Substitutions in a minibinder against a Hymenobacter HTH hxlR-type protein

The target was an HTH hxlR-type domain-containing protein from Hymenobacter.

Target sequence: MENPIDVLVQLIKGKHKADILMYLNPAPRRFSDVRRHLGEAVSERILTKQLRELEAAGLVQRQVFAEVPPRVEYSLTAYGYTLCPVLKQMWYWGHAYRKQKKQALTGVYQSPTGQMEPKLTSV

Starting binder sequence: SAIKRALRQDLALQKRIYEVQKEDLEEEKAESGGKNDAEIDRKLAELDREYAKSDRGIKAAEAQ

This is the structural model for those sequences.
């Protein structure tokens, strides 16, 4: 039986899926808005594939508005909303981890005592 | 419900993420010595707008 964490990892694996889900929270976005958010290096074909996979997973829904030219919007499903707190906790952890590594590379903070000194005691 | 509890958690986490992102930009501004103030101020304004949008959207979803 597959580990439940692996199920989640497979649902959001890839460079952009977690970022897409966070960006759709909680506002509908047009394809062009999502692409601009991800950056110009992301091809339309790659983004279409990612959105299609998220839609197939039941996390994202697509709505087509009948106007000229047609307007297409993407949004989170109700189920997709339940994943967002998990993604935001991952974001927070990653941010803290990155900041800790940056501080380790630029220097070491010592306590005011600086040394492994015992607590002050009287004789 | 489980969905409403998840949405309330989402709202709290969005606020905390916004606070961290704002702190990062303010630190960058202080470290740049004024060289990038206009660009960083533009990023701060965008951050505020996106947070307000997210806050409203999550609250609207919770009310449903």
């Amino acid at each position: 039986m597959e580990n439940p964490i692996d199920v989640l990892v497979q649902l959001i694996k890839g460079k952009h899926k977690a970022d897409i889900l966070m960006y759709l929270n909680p506002a509908p976005r047009r394809f062009s808005d999502v692409r601009r958010h991800l950056g110009e290096a992301v091809s339309e074909r790659i983004l279409t594939k990612q959105l299609r996979e998220l839609e197939a997973a039941g996390l994202v829904q697509r709505q087509v508005f009948a106007e000229v030219p047609p307007r297409v919007e993407y949004s989170l499903t109700a189920y997709g909303y339940t994943l967002c707190p998990v993604l935001k906790q991952m974001w927070y952890w990653g941010h803290a981890y990155r900041k800790q590594k940056k501080q380790a590379l630029t220097g070491v903070y010592q306590s005011p005592t600086g040394q492994m000194e015992p607590k002050l005691t009287s004789v | 419900s489980a969905i409403k509890r998840a949405l309330r958690q989402d709202l709290a986490l969005q606020k905390r993420i916004y606070e961290v992102q704002k702190e990062d930009l303010e630190e960058e501004k202080a470290e740049s010595g004024g060289k990038n103030d206009a660009e960083i101020d533009r990023k701060l304004a965008e951050l505020d707008r996106e947070y307000a949008k997210s806050d409203r959207g999550i609250k609207a979803a919770e009310a449903q």

All structures and outcomes described here were predicted by computation, and none was measured in an experiment.

The first variant carried R16M in the binder's first helix, where Arg16 lay against the target's Tyr92. Predicted binding was essentially unchanged, and the starting sequence remained the working design. Met16 rested on the same ring, and binder Glu27 gained a salt bridge to target Lys99. The contact with Tyr92 probably did not require a positive charge.

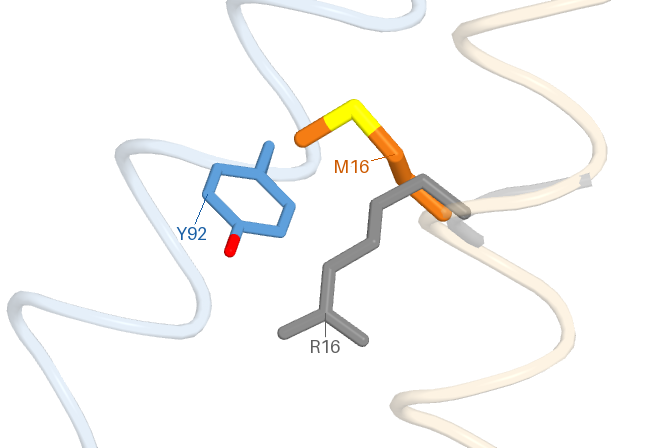
R16M beside target Tyr92, with the old side chain in gray, the new one in orange and the target in blue. The close-ups each come from a single predicted structure, whose polar contacts are dashed; the description keeps to bonds found in a majority of the models.

D10Q+L13A+Q14N altered a cluster on the first helix. Asp10 had hydrogen-bonded to target Asn25, touched Pro85 and formed a salt bridge with Lys88. Leu13 had covered target Pro85, Lys88 and Gln89, while Gln14 had hydrogen-bonded to that same lysine. The variant scored far below the working design and could not be placed reliably on the target. Disturbing several partners of Lys88 at once was a plausible cause, although no single substitution could be blamed.

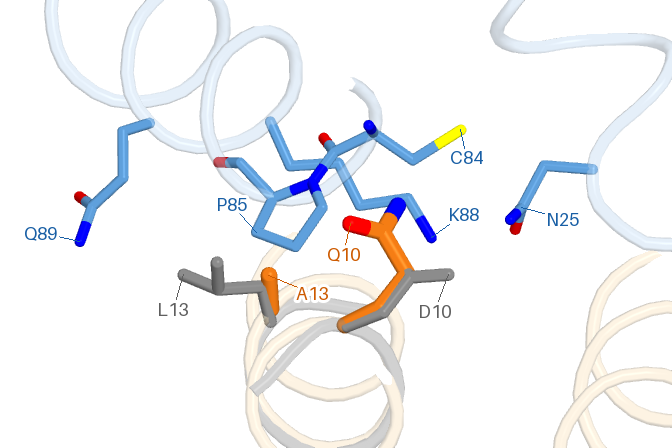
D10Q and L13A, laid onto the earlier design's pose, with target Asn25, Cys84, Pro85, Lys88 and Gln89.

L13S+E27Q+I58M replaced the same leucine, together with Glu27, which grazed target Lys99, and Ile58 of the second helix, which leaned on target Asn25. Predicted binding was greatly reduced. The model gave no dependable arrangement of the complex. A small, polar serine may have been unable to cover the surface beneath Leu13, but the other substitutions could also have contributed.

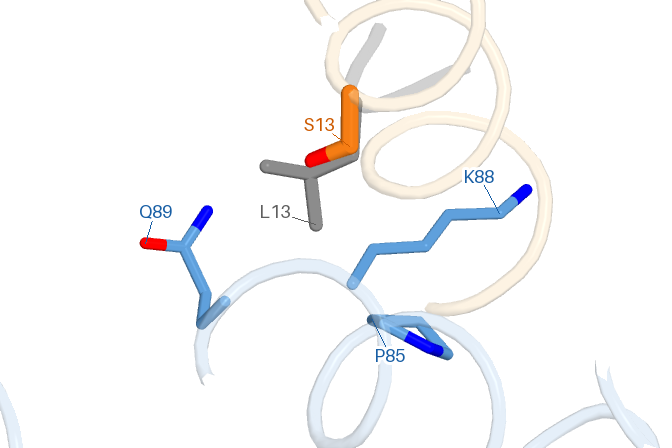
L13S with target Pro85, Lys88 and Gln89.

In D10Y+L13H+S54L, aromatic side chains replaced the aspartate and leucine facing target Pro85 and Lys88. Ser54, on the second helix, had only brushed target Asn25 and Pro26. The predicted effect was strongly negative, and the binder's placement was again uncertain. Tyrosine could not reproduce the salt bridge of Asp10, and the new rings may have fitted this surface poorly.

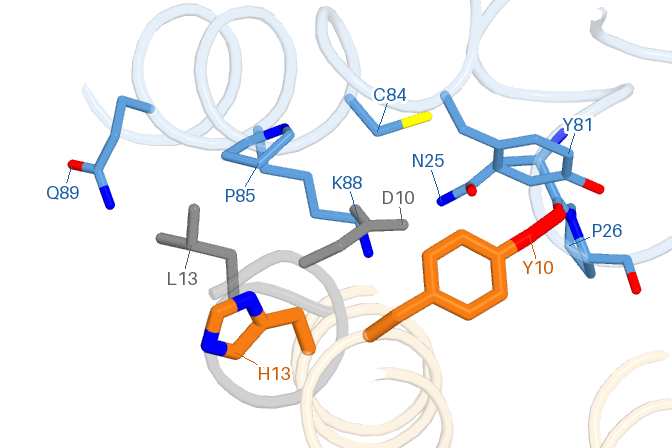
D10Y and L13H among target Asn25, Pro26, Tyr81, Cys84, Pro85, Lys88 and Gln89.

I3L+S54T+A61R involved both helices. Ile3 had made glancing contact with target Ala78 and Thr82, as had Ser54 with target Asn25 and Pro26, while Ala61 sat against target Tyr81. This variant scored above the working design and took its place. Leu3 remained a light contact, now also reaching Tyr81, whereas Thr54 settled against Pro26 and Arg61 lay on Tyr81. Threonine's extra methyl group and arginine's long chain may each have covered more of a target ring, though this comparison did not separate their effects.

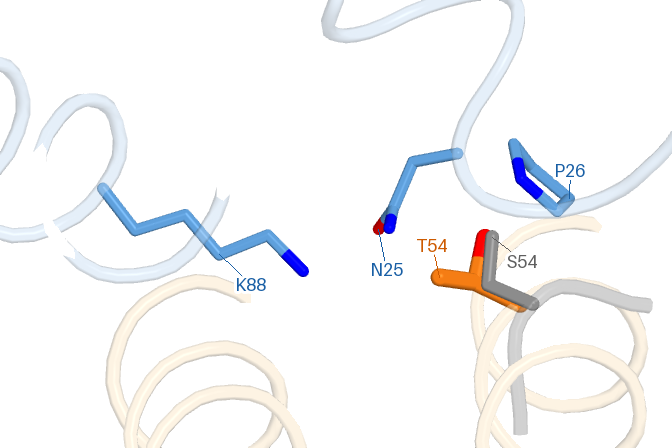
S54T with target Asn25, Pro26 and Lys88.

A6T+L7N+L13Q made the first helix more polar. Ala6 had contacted target Thr82, Leu7 target Tyr81, and Leu13 the target patch of Pro85, Lys88 and Gln89. Predicted binding was reduced. Thr6 shifted to Pro85, and Asn7 had no stable partner. Gln13 hydrogen-bonded to Gln89 and the backbone of Pro85, and binder Arg61 to the backbone of target Asn25. These bonds apparently did not repay the loss of nonpolar contact, perhaps because polar groups must give up water to enter an interface.

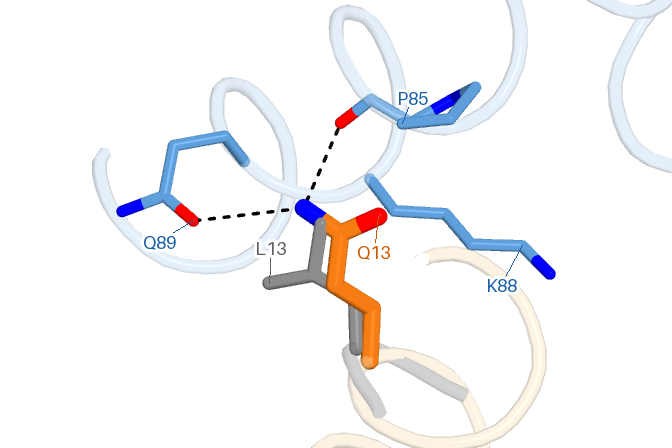
L13Q with target Pro85, Lys88 and Gln89.

Larger side chains entered the first helix with A6Q+Q9F+I17W. Ala6 had rested on target Thr82, Gln9 had skimmed target Pro85, and Ile17 had lain against target Lys88 and Trp91. The variant scored below the working design. Gln6 scarcely reached Thr82, Phe9 met Pro85, and Trp17 contacted target Met22, Trp91 and Tyr92. Backbone hydrogen bonds to Tyr92 appeared, as did a salt bridge from binder Glu50 to target Arg29. However, binder Leu7 left target Tyr81, and Asp10 lost its hydrogen bond to target Asn25 and its packing against Lys88. The added bulk may have displaced the helix from more useful contacts.

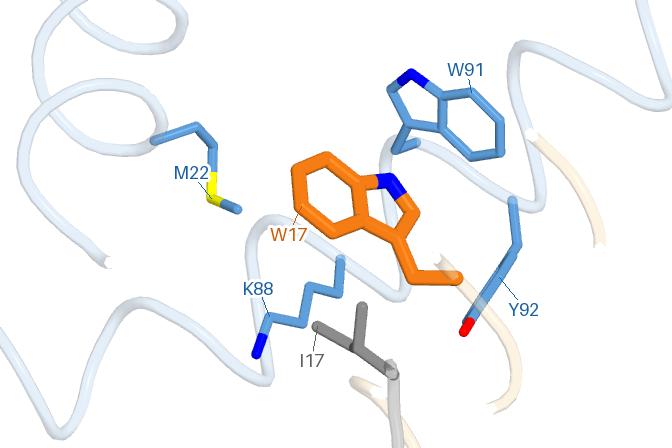
I17W with target Met22, Lys88, Trp91 and Tyr92.

V20F enlarged a first-helix valine that nestled against target Trp91, Tyr92 and His95. The predicted effect was negative. Phe20 touched the same residues, so the contacts alone did not explain the result. A compact side chain may simply have fitted among these rings more comfortably.

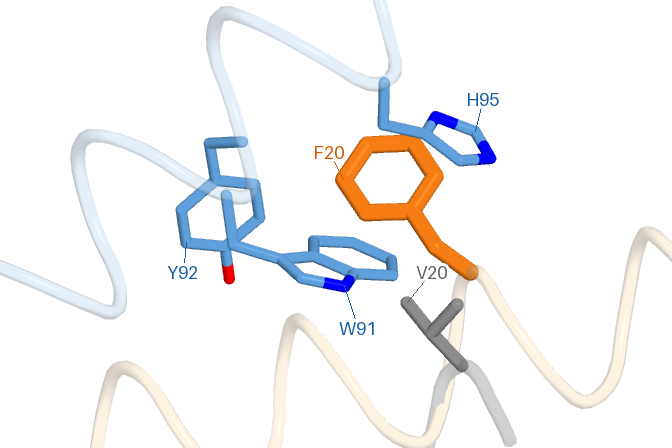
V20F with target Trp91, Tyr92 and His95.

I17V+K53E+R61A shortened the isoleucine on target Lys88 and Trp91, reversed the charge of a second-helix lysine near target Arg29, and removed the arginine on target Tyr81. Predicted binding stayed about level, and the working design was retained. Val17 and Ala61 kept their predecessors' partners, and binder Gln14 gained packing against Lys88. Glu53 formed a salt bridge with Arg29 and touched target Pro26. Either each substitution mattered little, or gains and losses had cancelled.

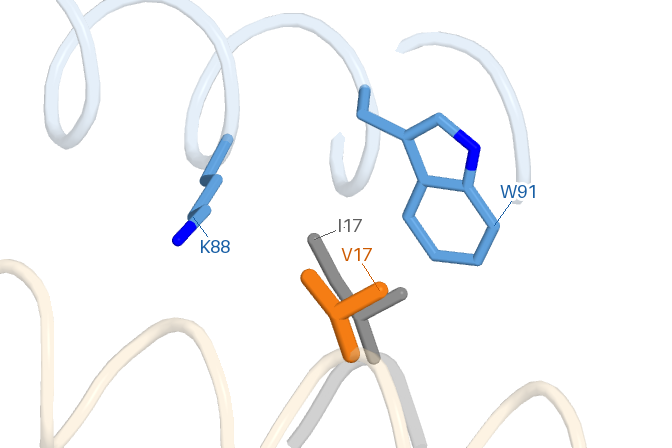
I17V with target Lys88 and Trp91.

L7I+Q9F+L13E changed Leu7 on target Tyr81, Gln9 at the edge of target Pro85, and Leu13 over target Pro85, Lys88 and Gln89. The result scored below the working design. Phe9 lay against Pro85 and Gln89, and Glu13 hydrogen-bonded to Gln89 but no longer covered Pro85. Ile7 made no lasting contact, and binder Ala6 came away from target Thr82. As with A6T+L7N+L13Q, losing the Tyr81 contact and making position 13 polar were both plausible costs.

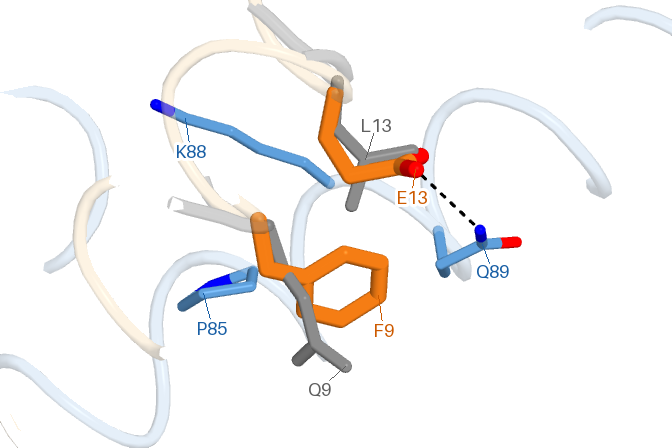
L13E and Q9F with target Pro85, Lys88 and Gln89.

R61A was then made alone, restoring the original alanine where Arg61 lay on target Tyr81. Predicted binding was reduced. Ala61 still touched the ring, but a methyl group probably covered it less well than arginine did. This suggested that Arg61 had contributed to the gain from I3L+S54T+A61R, and that something had offset its removal in I17V+K53E+R61A.

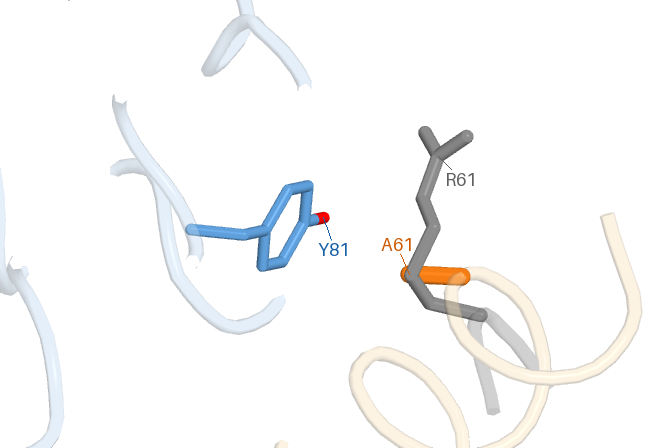
R61A beside target Tyr81.

L3V+D10Y replaced Leu3, in loose contact with target Ala78, Tyr81 and Thr82, and Asp10, which bonded to target Asn25 and Lys88 while lying against Cys84 and Pro85. The predicted effect was strongly negative, and no trustworthy model of the complex emerged. Every variant lacking Asp10 had now fallen sharply, which pointed to a need for a small acidic side chain there, although the position was never changed alone.

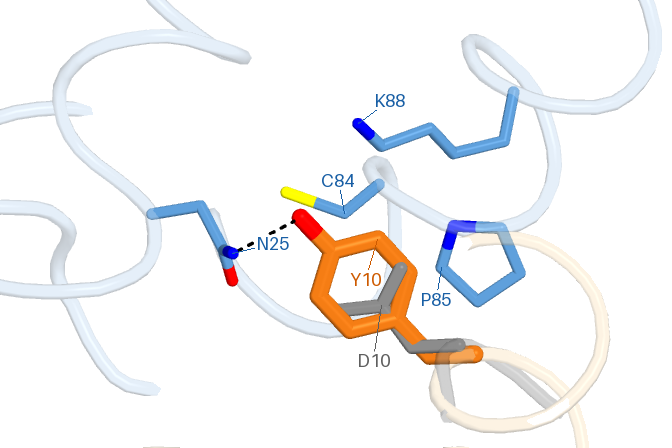
D10Y with target Asn25, Cys84, Pro85 and Lys88.

K53E, by itself, reversed the charge of Lys53, which stood close to the target's positively charged Arg29. Predicted binding improved, and the variant became the working design. Glu53 formed a salt bridge with Arg29 and rested on target Pro26, probably turning a repulsion into an attraction. In I17V+K53E+R61A, this benefit had likely been masked by the loss of Arg61.

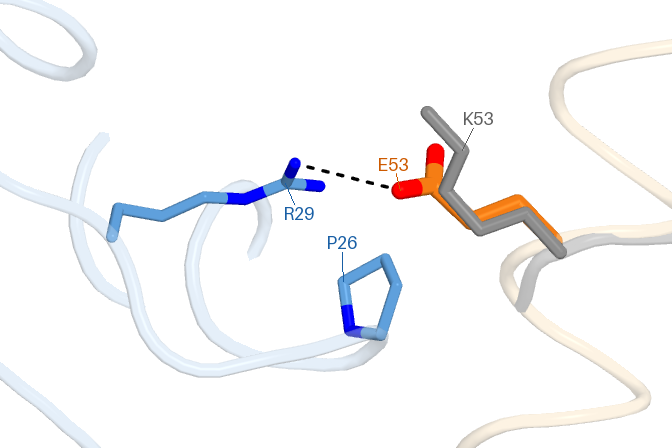
K53E with target Pro26 and Arg29.

D24N exchanged a first-helix aspartate, hydrogen-bonded to target His95, for its neutral amide. The variant scored below the working design. Asn24 lost the bond and made only faint contact with the histidine. Because the side chains are nearly the same size, the charge and hydrogen bonding of the carboxylate were probably what mattered.

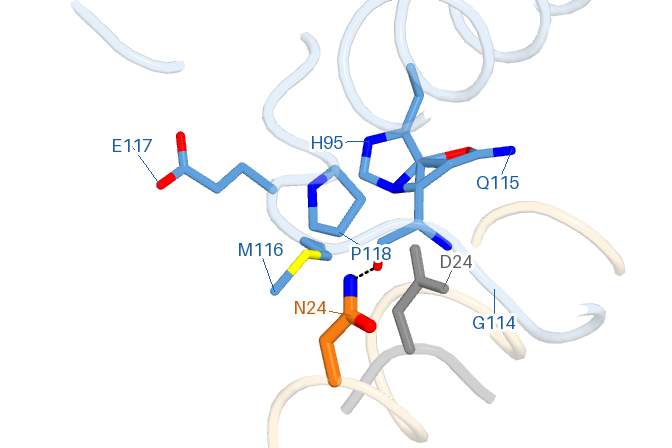
D24N with target His95 and the stretch from Gly114 to Pro118.

I58T put a smaller, more polar residue in the second helix where Ile58 leaned on target Asn25. Its predicted effect was negative. Thr58 held no consistent contact with the target, although binder Arg61 gained a hydrogen bond to the backbone of Asn25. Isoleucine's greater reach and nonpolar surface seemed useful even against a polar partner.

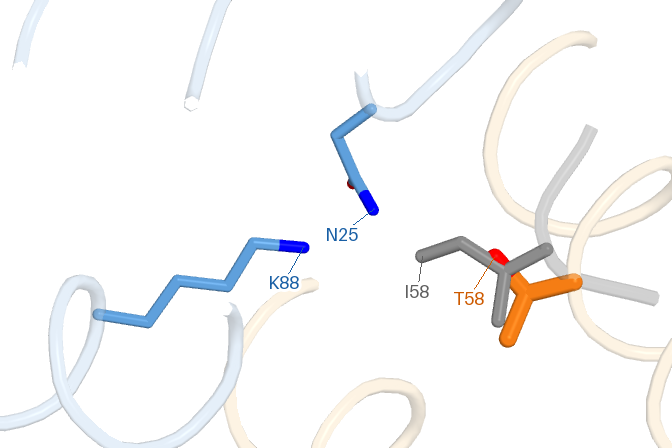
I58T with target Asn25 and Lys88.

L13M+R16K changed neighboring turns of the first helix, where Leu13 covered target Pro85, Lys88 and Gln89 and Arg16 lay on target Tyr92. Predicted binding was improved, and both substitutions entered the working design. Met13 kept Lys88 and Gln89 but exchanged Pro85 for Tyr92, which Lys16 also touched. Unlike the earlier replacements for Leu13, methionine was both long and nonpolar, and its flexibility may have helped it reach the ring. The indifference to R16M made Met13 the likelier source of the gain, but a contribution from Lys16 could not be excluded.

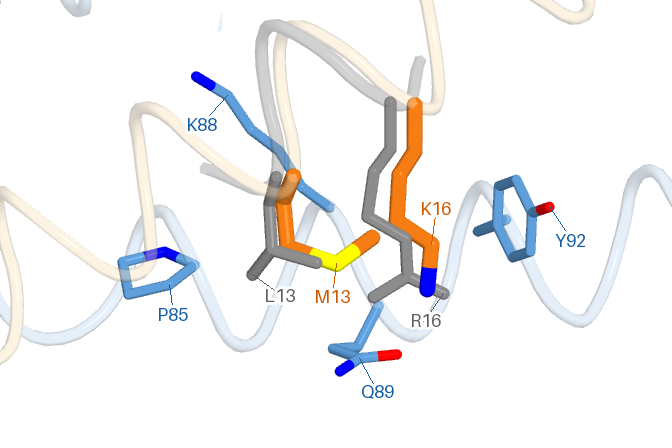
L13M and R16K with target Pro85, Lys88, Gln89 and Tyr92.

Q21K introduced a positive charge where Gln21 of the first helix rested against target Trp91. The variant scored about level with the working design and was not adopted. Lys21 lay against the same ring, suggesting that the methylene groups common to both side chains sufficed.

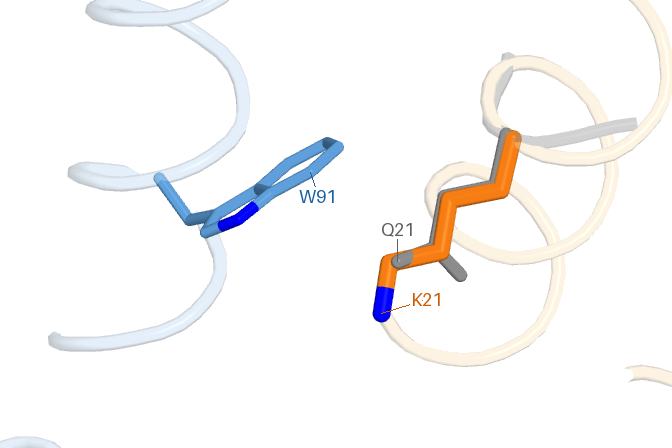
Q21K beside target Trp91.

I17M placed an unbranched side chain where Ile17 contacted target Lys88 and Trp91. Predicted binding was practically unchanged, so isoleucine stayed. Met17 kept both partners and also reached target Met22, but the added contact brought no evident benefit. The position appeared to tolerate different nonpolar side chains of moderate size.

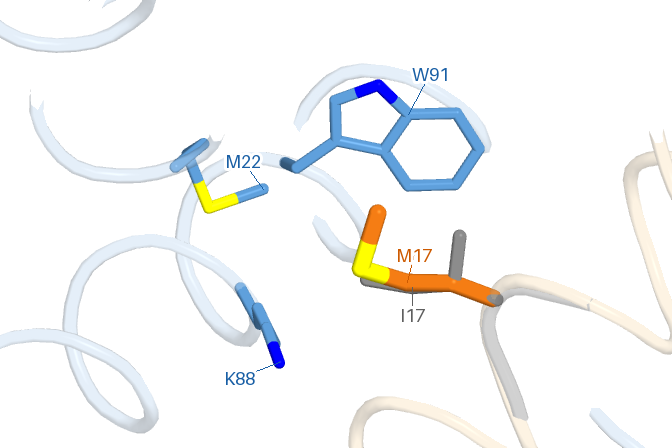
I17M with target Met22, Lys88 and Trp91.

The best design overall carried I3L+L13M+R16K+K53E+S54T+A61R. It scored far above the starting design, and its interface was predicted with confidence.

Final binder sequence: SALKRALRQDLAMQKKIYEVQKEDLEEEKAESGGKNDAEIDRKLAELDREYAETDRGIKAREAQ

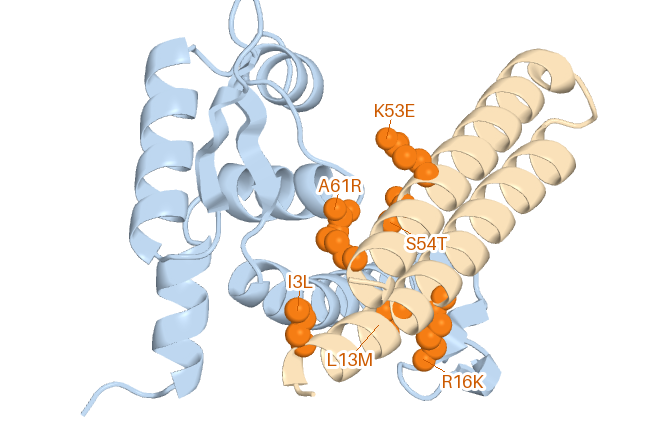
The final complex, with the target in pale blue, the binder in pale orange and the side chains that differ from the start as orange spheres.

The predictions favored a binder whose first helix carried most of the interface, with a small acidic residue at position 10 to engage target Asn25 and Lys88, and with Gln14 bonding to the same lysine. Around these they favored nonpolar side chains: leucine at 7 for target Tyr81, methionine or leucine at 13 for target Lys88 and Gln89, a medium-sized residue at 17, and a compact valine at 20 for target Trp91, Tyr92 and His95. Aspartate was preferred at 24, where in the final model it bonded to His95 and joined binder Glu27 in pairing with target Lys99. Positions 16 and 21 accepted other long side chains. On the second helix, the favored residues were glutamate at 53 opposite target Arg29, isoleucine at 58 on target Asn25 and arginine at 61 on target Tyr81, with less direct support for threonine at 54 on target Pro26.

The predictions disfavored a positive charge facing target Arg29, a neutral amide at binder position 24, a large ring at 20, and shorter side chains at 58 or 61. On the evidence of combined substitutions only, they also argued against replacing Asp10 or Leu7, placing tryptophan at 17, or making position 13 small or polar.